Designing an antibody Fv against an HNH endonuclease

The target is an HNH endonuclease from Bacillota, possibly just one domain of the protein.

Target sequence: MENPLHGETTEYNDNRVSLYVGQNGKCSITGEQLQISNMETHHKVSRKDGGKDEYKNLTLIILDIHKLIHAVTEEVVQKYMNKVRKFIDAKNLIKLNKLRNLVGNCELYID

Starting Fv: VH: QVQLQQSGADLVRPGASVKLSCTASGFTITLYAIHWVKQRPEQGLEWIGRIKAGTGKTKYAPKFQDKATLTADTSSNTAYLQLSSLTSEDTAVYYCGRLRNEPSWGQGTTLTVSS VL: DIVMTQSQKLMSTSVGDRVSITCKASQIINDDLAWYQQKPGQSPKPLIYLASTRNTGVPDRFTGSGSGTDFTLTINNVQSDDLADYFCLQLYRIPRTFGAGTKLELK

Computed backbone of the complex, before any changes:
Amino acid sequence: MENPLHGETTEYNDNRVSLYVGQNGKCSITGEQLQISNMETHHKVSRKDGGKDEYKNLTLIILDIHKLIHAVTEEVVQKYMNKVRKFIDAKNLIKLNKLRNLVGNCELYID
Amino acid sequence: QVQLQQSGADLVRPGASVKLSCTASGFTITLYAIHWVKQRPEQGLEWIGRIKAGTGKTKYAPKFQDKATLTADTSSNTAYLQLSSLTSEDTAVYYCGRLRNEPSWGQGTTLTVSS
Amino acid sequence: DIVMTQSQKLMSTSVGDRVSITCKASQIINDDLAWYQQKPGQSPKPLIYLASTRNTGVPDRFTGSGSGTDFTLTINNVQSDDLADYFCLQLYRIPRTFGAGTKLELK
């Protein structure tokens, strides 16, 4: 996990390591094991909207959850929800919807 | 355990309206789409529509658009199906349910429309 | 509307047999297919969702397979308790649509 991203701040990279430890190496939404190939560091409040690299504004998630946070069309939502469907219960959906709200997207539901 | 409890059997006259209820336990309907299905022996299972209980937004099958009204009351954790201008064609068993992951259906409500 | 066709309306079997019930969608629905069991006087009981994932409590002798347009519910080692109607349901597009059902009965 100790692979600093090129062009990012020391705070950002330090907080990535701390999040990994604090999340027990798991996606904060699904609880799935994070791997280098599928791990994303997500800003809860985007940098565009003034979000900073502090610990409380970052979370580690799998790529499919990152896609769901930003998905705006029914087809894209359906595609990525299908990929993670077995990991999305009401508890995890609430967490996902909090992240979606922070980036200005509508809440998702369990069909 | 996830459970959907439906209102009891009802006998109504043609031309009347009826409101069938579906109360959830073991989950909060606010995060779910609740679906309604009609079953008659010779016509099988027909999807009526669904409601996103948290927002009240609905979708209906075209044949039910002028027959059915779906509502939800999140404070009582209950979804409702209202059927209007009843005819003998509305005699059926009506189910509510969650249809995707780990689906769960109610026990059904028998509606009889008879003069 | 997506039409779900179960070409086998009635199937006769014996206890211990392996049976396969088919369902065909009129267009690609990926894996958005569920299977249901219904006995006389009872509500439909969910068996399979996402084409192949068993509901909790469903015996592993029930298996679902297929994707796209062609789907199969296979019952291994049929028990007398398995004699029922079986329906498929597509969840890909609104309106949701059901197959007409396949009745499984004892020879």
């Amino acid at each position: 996990m100790e692979n600093p991203l090129h062009g990012e701040t020391t705070e950002y990279n330090d907080n990535r390591v701390s999040l990994y430890v604090g999340q027990n190496g798991k996606c904060s939404i699904t609880g799935e094991q994070l791997q280098i190939s599928n791990m994303e560091t997500h800003h809860k409040v985007s940098r565009k909207d003034g979000g900073k690299d502090e610990y409380k504004n970052l979370t580690l998630i799998i790529l499919d959850i990152h896609k769901l946070i930003h998905a705006v069309t029914e087809e894209v939502v359906q595609k990525y929800m299908n990929k993670v469907r077995k990991f999305i219960d009401a508890k995890n959906l609430i967490k996902l919807n909090k992240l979606r709200n922070l980036v200005g997207n509508c809440e998702l539901y369990i069909d | 355990q996830v459970q959907l409890q439906q209102s009891g059997a009802d006998l109504v006259r043609p031309g009347a309206s009826v409101k069938l209820s579906c109360t959830a336990s073991g989950f909060t309907i606010t995060l779910y789409a609740i679906h309604w299905v009609k079953q008659r022996p010779e016509q099988g299972l027909e999807w009526i529509g669904r409601i996103k209980a948290g927002t009240g937004k609905t979708k209906y099958a075209p044949k039910f658009q002028d027959k059915a009204t779906l509502t939800a009351d999140t404070s009582s954790n209950t979804a409702y199906l209202q059927l209007s201008s009843l005819t003998s064609e509305d005699t059926a068993v009506y189910y509510c349910g969650r249809l995707r992951n780990e689906p769960s259906w109610g026990q059904g409500t028998t509606l009889t429309v008879s003069s | 509307d997506i039409v779900m066709t179960q070409s086998q309306k009635l199937m006769s079997t014996s206890v211990g047999d392996r049976v396969s019930i088919t369902c065909k969608a009129s267009q690609i629905i990926n894996d958005d297919l569920a299977w249901y069991q219904q006995k006389p006087g009872q509500s439909p009981k969910p068996l399979i969702y996402l084409a192949s994932t068993r509901n909790t409590g469903v015996p592993d002798r029930f298996t679902g397979s297929g994707s796209g347009t062609d789907f199969t519910l296979t019952i291994n080692n049929v028990q007398s308790d398995d004699l029922a109607d079986y329906f498929c349901l597509q969840l890909y597009r609104i309106p949701r649509t059901f197959g007409a059902g396949t009745k499984l009965e004892l020879k």

The site combines helical residues (Glu74, Glu75, Gln78, Asn82, Arg85, Lys86, Ala90, Leu93, Ile94) with loop residues (Ile88, Asp89, Tyr109, Ile110, Asp111). Binder residues are marked HC or LC, for heavy or light chain, and unmarked residues are the target's. Numbering runs sequentially along each chain.

All structures and binding effects here come from scoring modelled interfaces, not from measurement. Each variant is compared with the parent, the best design so far, and its replacements carry forward only if it beats that parent.

What does HC A33Y + LC D32L + LC R93Y do? HC Ala33 makes a backbone hydrogen bond with Ile110 and rests against Asp111, LC Asp32 hydrogen-bonds to Gln78, and LC Arg93 has no stable partner. Predicted affinity is lower, and no reliable pose emerges. Tyrosine may crowd the target's loop, and leucine cannot supply the side-chain bond to Gln78.

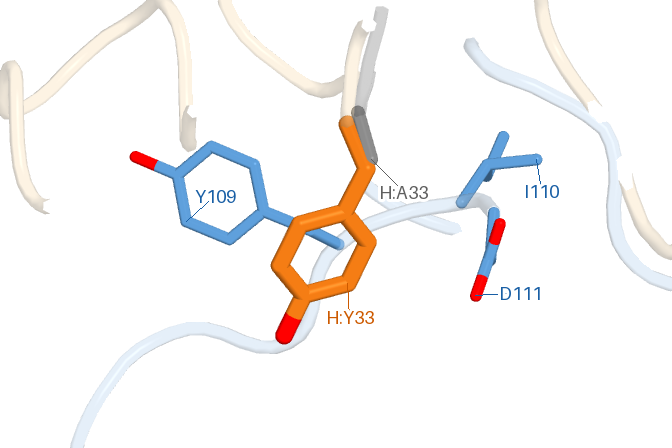
HC A33Y near Tyr109, Ile110 and Asp111, with the old side chain gray, the new one orange and target residues blue. Each close-up shows one of several predicted models, with close polar atoms joined by dashes; a bond that most other predictions lack is treated as absent in the text.

How does HC Y32K + HC A33D fare? HC Tyr32 lies against Ile110, and HC Ala33 against Asp111. The variant is far less likely to bind, by the model, and its placement is uncertain. Plausibly, lysine suits the nonpolar Ile110 poorly while aspartate repels Asp111.

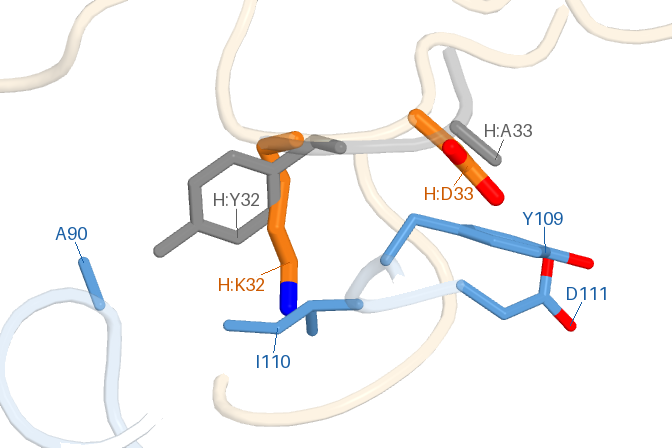
HC Y32K + HC A33D, overlaid on the parent's pose, near Tyr109, Ile110 and Asp111.

What follows from HC Y32L + LC D32N + LC R96H? The original residues contact Ile110, hydrogen-bond to Gln78 and form a salt bridge with Asp111, respectively. The modelled interface deteriorates sharply, leaving no dependable pose. Histidine, shorter and mostly neutral, probably cannot keep the salt bridge, though the other replacements may also contribute.

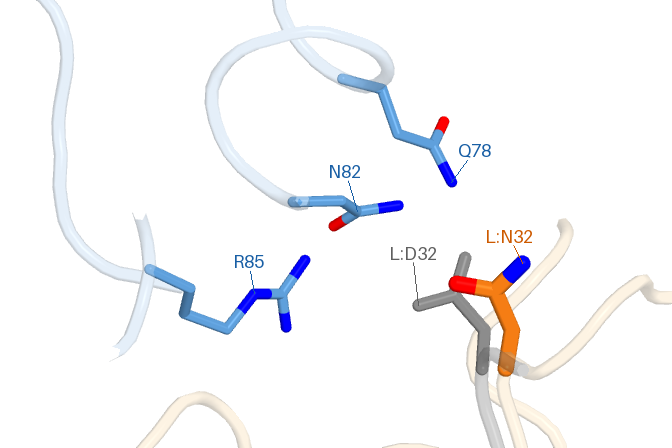
LC D32N, overlaid on the parent's pose, near Gln78, Asn82 and Arg85.

What about HC Y32A + HC L99F + HC R100F? HC Tyr32 covers Ile110, and HC Leu99 grazes Asp111. HC Arg100 holds Asp111 by a backbone bond and a salt bridge, but sits near the like-charged Arg85. This variant is far inferior by the score and has no settled placement. It gives up an aromatic contact and probably puts two greasy rings among charged groups.

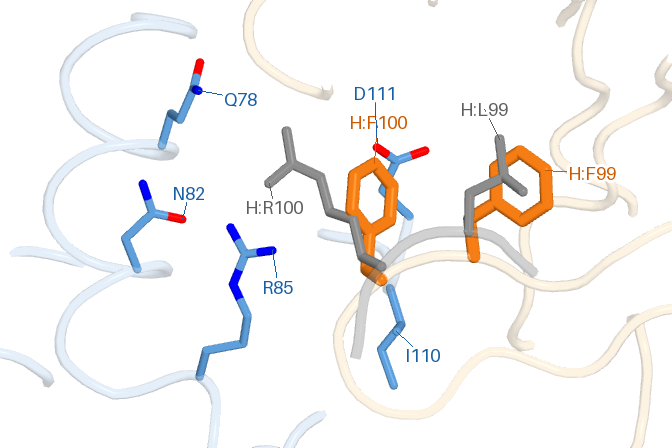
HC R100F + HC L99F, overlaid on the parent's pose, near Arg85, Ile110 and Asp111.

How does the complex respond to HC L31F + HC A33L + HC L99E? HC Leu31 nestles against Ala90, Leu93 and Ile94 and bonds to Ile110 through the backbone. HC Ala33 meets Ile110 and Asp111, which HC Leu99 brushes. The combination is predicted to destabilize the complex greatly. With no trustworthy pose, crowding by the larger side chains and repulsion between glutamate and Asp111 remain guesses.

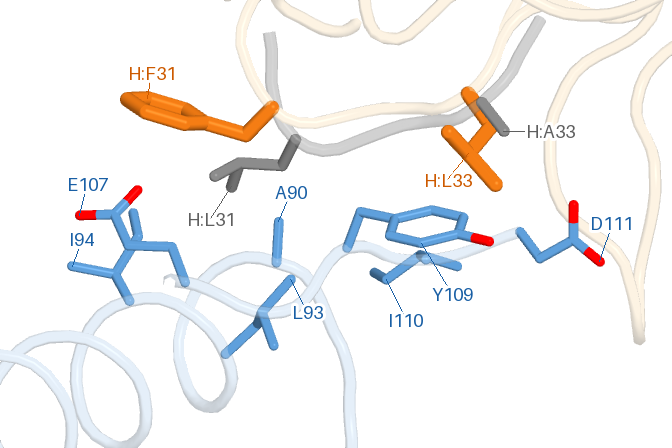
HC L31F + HC A33L, overlaid on the parent's pose, near Ala90, Leu93, Ile94 and Tyr109 to Asp111.

Where does HC Y32N + HC R100F + LC D32N lead? These positions touch Ile110, Asp111 and Gln78, respectively. Predicted affinity is much lower, and the model cannot place the Fv with confidence. Putting a polar group beside Ile110 and a nonpolar ring beside Asp111 may mismatch both surfaces.

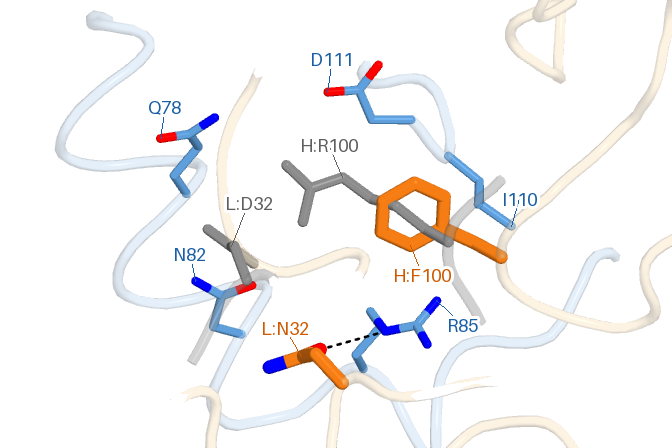
HC R100F + LC D32N near Gln78, Arg85 and Asp111.

What happens with HC A33H + HC K52Q + HC R100D? HC Ala33 adjoins Ile110 and Asp111, HC Lys52 leans on Tyr109, and HC Arg100 pairs with Asp111 close to Arg85. The modelled interface improves, making this the parent. HC His33 keeps the backbone bond, reaches Tyr109 and hydrogen-bonds to Asp111, while HC Gln52 still meets Tyr109. HC Asp100 gives up the salt bridge but retains its backbone bond and lies against Arg85, probably relieving repulsion there. Elsewhere, HC Lys59 gains a salt bridge with Glu74, and LC Asp32 shifts from Gln78 to Asn82. No single replacement can be credited.

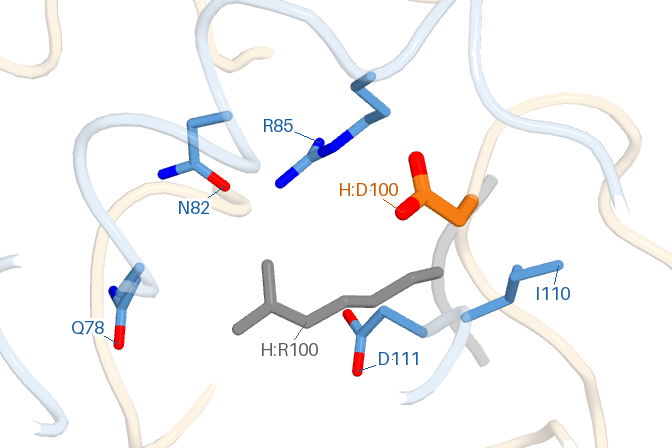
HC R100D near Arg85, Ile110 and Asp111.

What is the effect of HC Y32Q + HC N101L? HC Tyr32 contacts Ile110, and HC Asn101 hydrogen-bonds to the backbone of Arg85 and Lys86. By the model, the variant is much less likely to bind, and no clear pose forms. Leucine's side chain cannot make those bonds, and glutamine probably covers Ile110 less well.

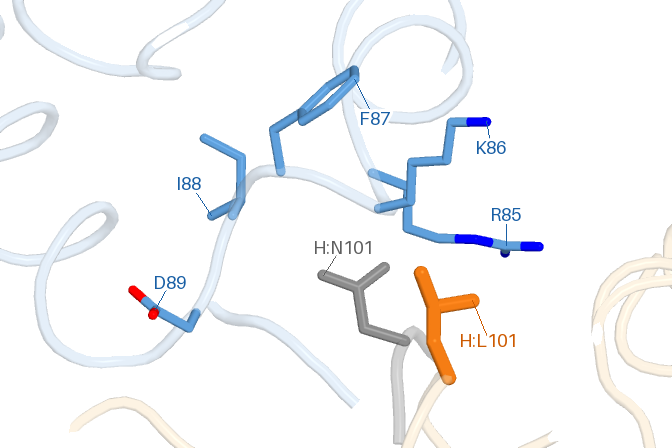
HC N101L near target residues Arg85 to Asp89.

How does LC L91A + LC I94H compare? LC Leu91 only skims Asn82 and Arg85, and LC Ile94 skims Gln78. Predicted affinity is higher, so both replacements are kept. The backbone of LC Ala91 bonds to Arg85, and LC His94 bonds to Asp111, although HC His35 and HC Leu99 lose their bonds to that residue. Smaller or more polar side chains may suit this charged surface better.

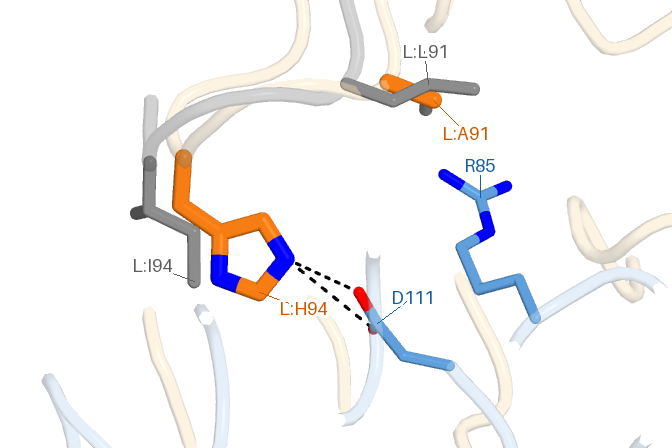
LC L91A + LC I94H near Arg85 and Asp111.

What comes of HC L31K + HC Y32W + HC L99D? HC Leu31 rests on Leu93 and Ile94, HC Tyr32 rests on Ile110, and HC Leu99 lightly touches Arg85 and Asp111. The score rates this variant far inferior, and its pose is unresolved. Lysine on a hydrophobic patch and another acid near Asp111 are plausible causes.

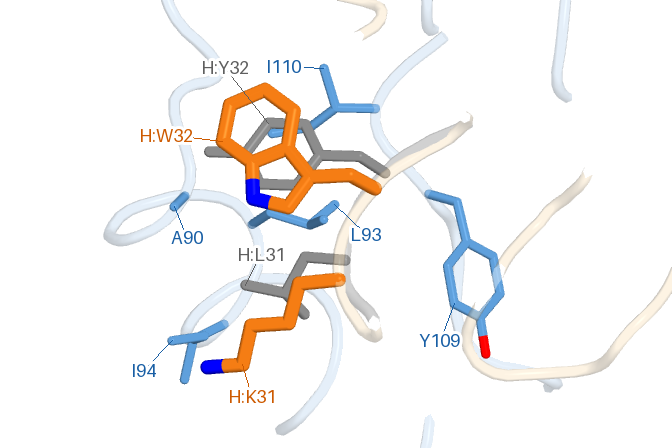
HC L31K + HC Y32W, overlaid on the parent's pose, near Leu93, Ile94 and Ile110.

What does HC E102P + LC Y49S + LC L50A change? HC Glu102 and the framework residue LC Tyr49 have no lasting target contacts, while LC Leu50 lies against Lys86. The set is predicted to stabilize the complex and becomes the parent. HC Pro102 and LC Ser49 remain out of contact, and LC Ala50 just grazes Arg85. HC His35 regains its bond to Asp111 and HC His33 its contact with Tyr109, while LC Ala91 loses its bond to Arg85. Direct contacts do not explain the gain, which may reflect loops settling differently.

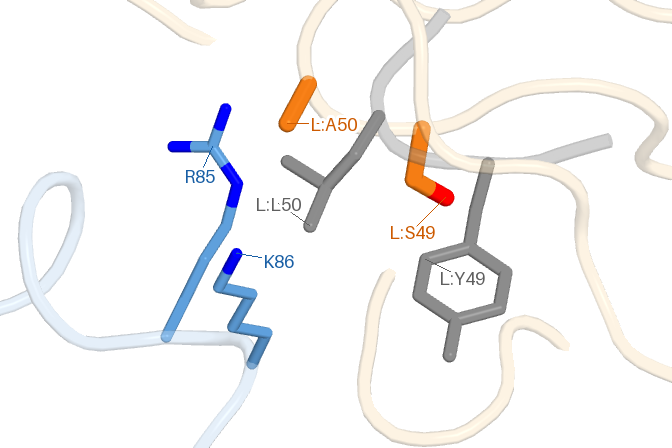
LC L50A + LC Y49S near Arg85 and Lys86.

How does HC T30M + HC Y32W + HC L99P perform? HC Thr30 brushes Tyr109, HC Tyr32 contacts Ile110, and HC Leu99 now shares a backbone bond with Asp111. The modelled interface deteriorates markedly. HC Met30 still only brushes Tyr109, and HC Trp32 touches Ile110 and Asp111. HC Pro99 touches Asp111 but loses the bond, perhaps because proline lacks an amide hydrogen. HC Leu31 also leaves Ala90 and HC Asp100 leaves Arg85, suggesting that the loops have shifted.

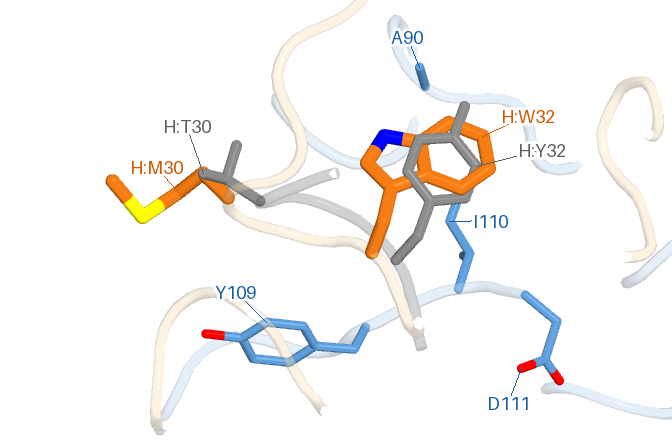
HC Y32W + HC T30M near Tyr109, Ile110 and Asp111.

What results from HC Y32M + HC H35N + LC R96T? HC Tyr32 sits on Ile110, HC His35 hydrogen-bonds to Asp111, and LC Arg96 links Gln78 and Asp111. Predicted affinity falls steeply, with no convincing pose. Asparagine and threonine may be too short to hold Asp111, and threonine has no charge for the salt bridge.

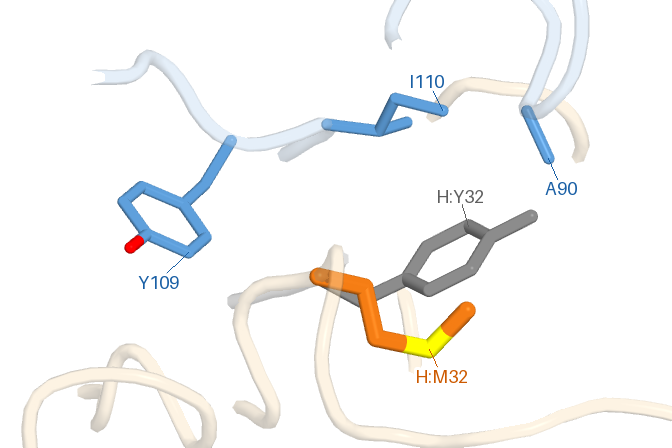
HC Y32M, overlaid on the parent's pose, near Ala90, Tyr109 and Ile110.

And HC R98N + HC L99M + HC D100S? HC Arg98 scarcely touches Asp111, while HC Leu99 and HC Asp100 both bond to its backbone. HC Asp100 also lies against Arg85, though its charge is close to Asp111. The variant is inferior by the score. HC Asn98 remains marginal, and HC Met99 keeps its bond and adds one to Arg85. However, HC Ser100 makes only faint contacts, and HC Asn101 loses its bonds to the backbone of Arg85 and Ile88. These losses probably outweigh the gains.

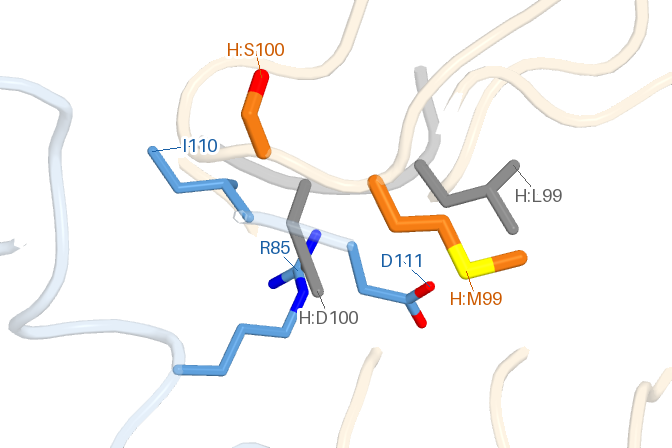
HC D100S + HC L99M near Arg85, Ile110 and Asp111.

What does the model make of HC Y32L + HC Q52H + LC H94R? HC Tyr32 meets Ile110, HC Gln52 meets Tyr109, and LC His94 now only grazes Glu74 and Gln78. It finds the variant far less likely to bind and gives no firm pose. Losing the tyrosine ring is a suspect, since leucine here has appeared in another much poorer variant.

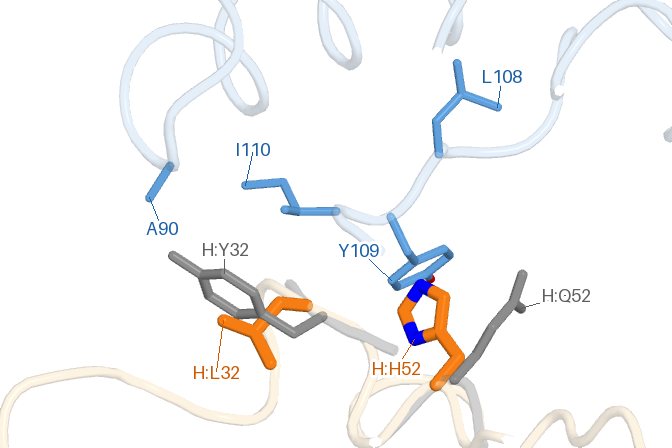
HC Y32L + HC Q52H, overlaid on the parent's pose, near Tyr109 and Ile110.

How does HC L31F + HC G54N + HC D100P turn out? HC Leu31 fits against Ala90, Leu93 and Ile94, HC Gly54 skims Tyr109, and HC Asp100 contacts Arg85 and the Asp111 backbone. These replacements are predicted to destabilize the complex severely, and the pose is uncertain. Phenylalanine may overfill the patch, while proline and the loss of glycine may distort the loops.

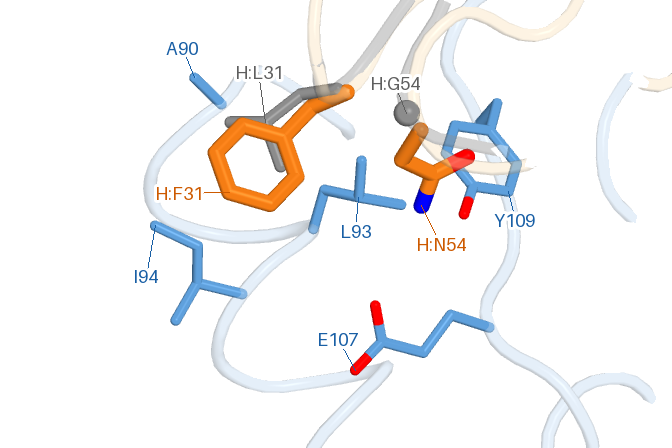
HC L31F + HC G54N, overlaid on the parent's pose, near Ala90, Leu93, Ile94 and Tyr109.

The best design overall carries HC A33H + HC K52Q + HC R100D + HC E102P + LC Y49S + LC L50A + LC L91A + LC I94H. It is far superior to the start by the score, although its modelled interface is only moderately confident.

Final Fv: VH: QVQLQQSGADLVRPGASVKLSCTASGFTITLYHIHWVKQRPEQGLEWIGRIQAGTGKTKYAPKFQDKATLTADTSSNTAYLQLSSLTSEDTAVYYCGRLDNPPSWGQGTTLTVSS VL: DIVMTQSQKLMSTSVGDRVSITCKASQIINDDLAWYQQKPGQSPKPLISAASTRNTGVPDRFTGSGSGTDFTLTINNVQSDDLADYFCLQAYRHPRTFGAGTKLELK

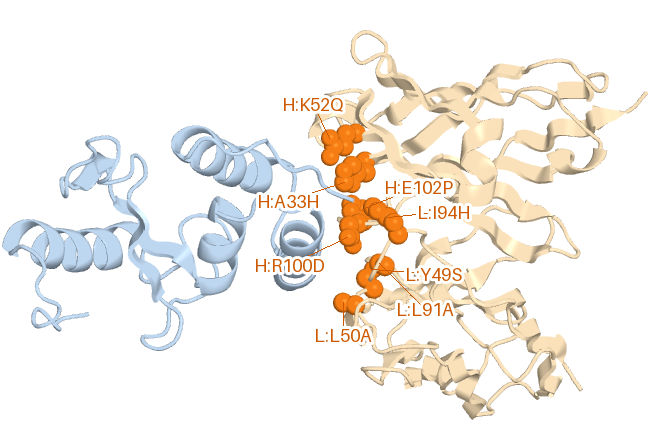
The final complex, with the target pale blue, the binder pale orange and side chains that differ from the start as orange spheres.

The predictions favor a binder that grips the target's Tyr109 to Asp111 stretch with backbone bonds from HC positions 31, 33, 99 and 100. Asp111 is best served by hydrogen-bonding and positive partners: HC His33, HC His35 and LC Arg96. Nonpolar contact comes from HC Leu31 on Ala90, Leu93 and Ile94, and from HC Tyr32 on Ile110. Every variant replacing either scores far lower, though neither is changed alone.

Along the helix, the predictions favor complementary charge: HC Arg50 and HC Lys59 for Glu74, and LC Asp31, LC Asp32 and HC Asp100 around Arg85. They also favor HC Asn101 bonding to the target's backbone, and alanine at LC positions 50 and 91. With the caution that all replacements come in groups, they argue against acids at HC 33 or 99, proline at HC 99 or 100, phenylalanine at HC 31, 99 or 100, and removing the LC Arg96 salt bridge.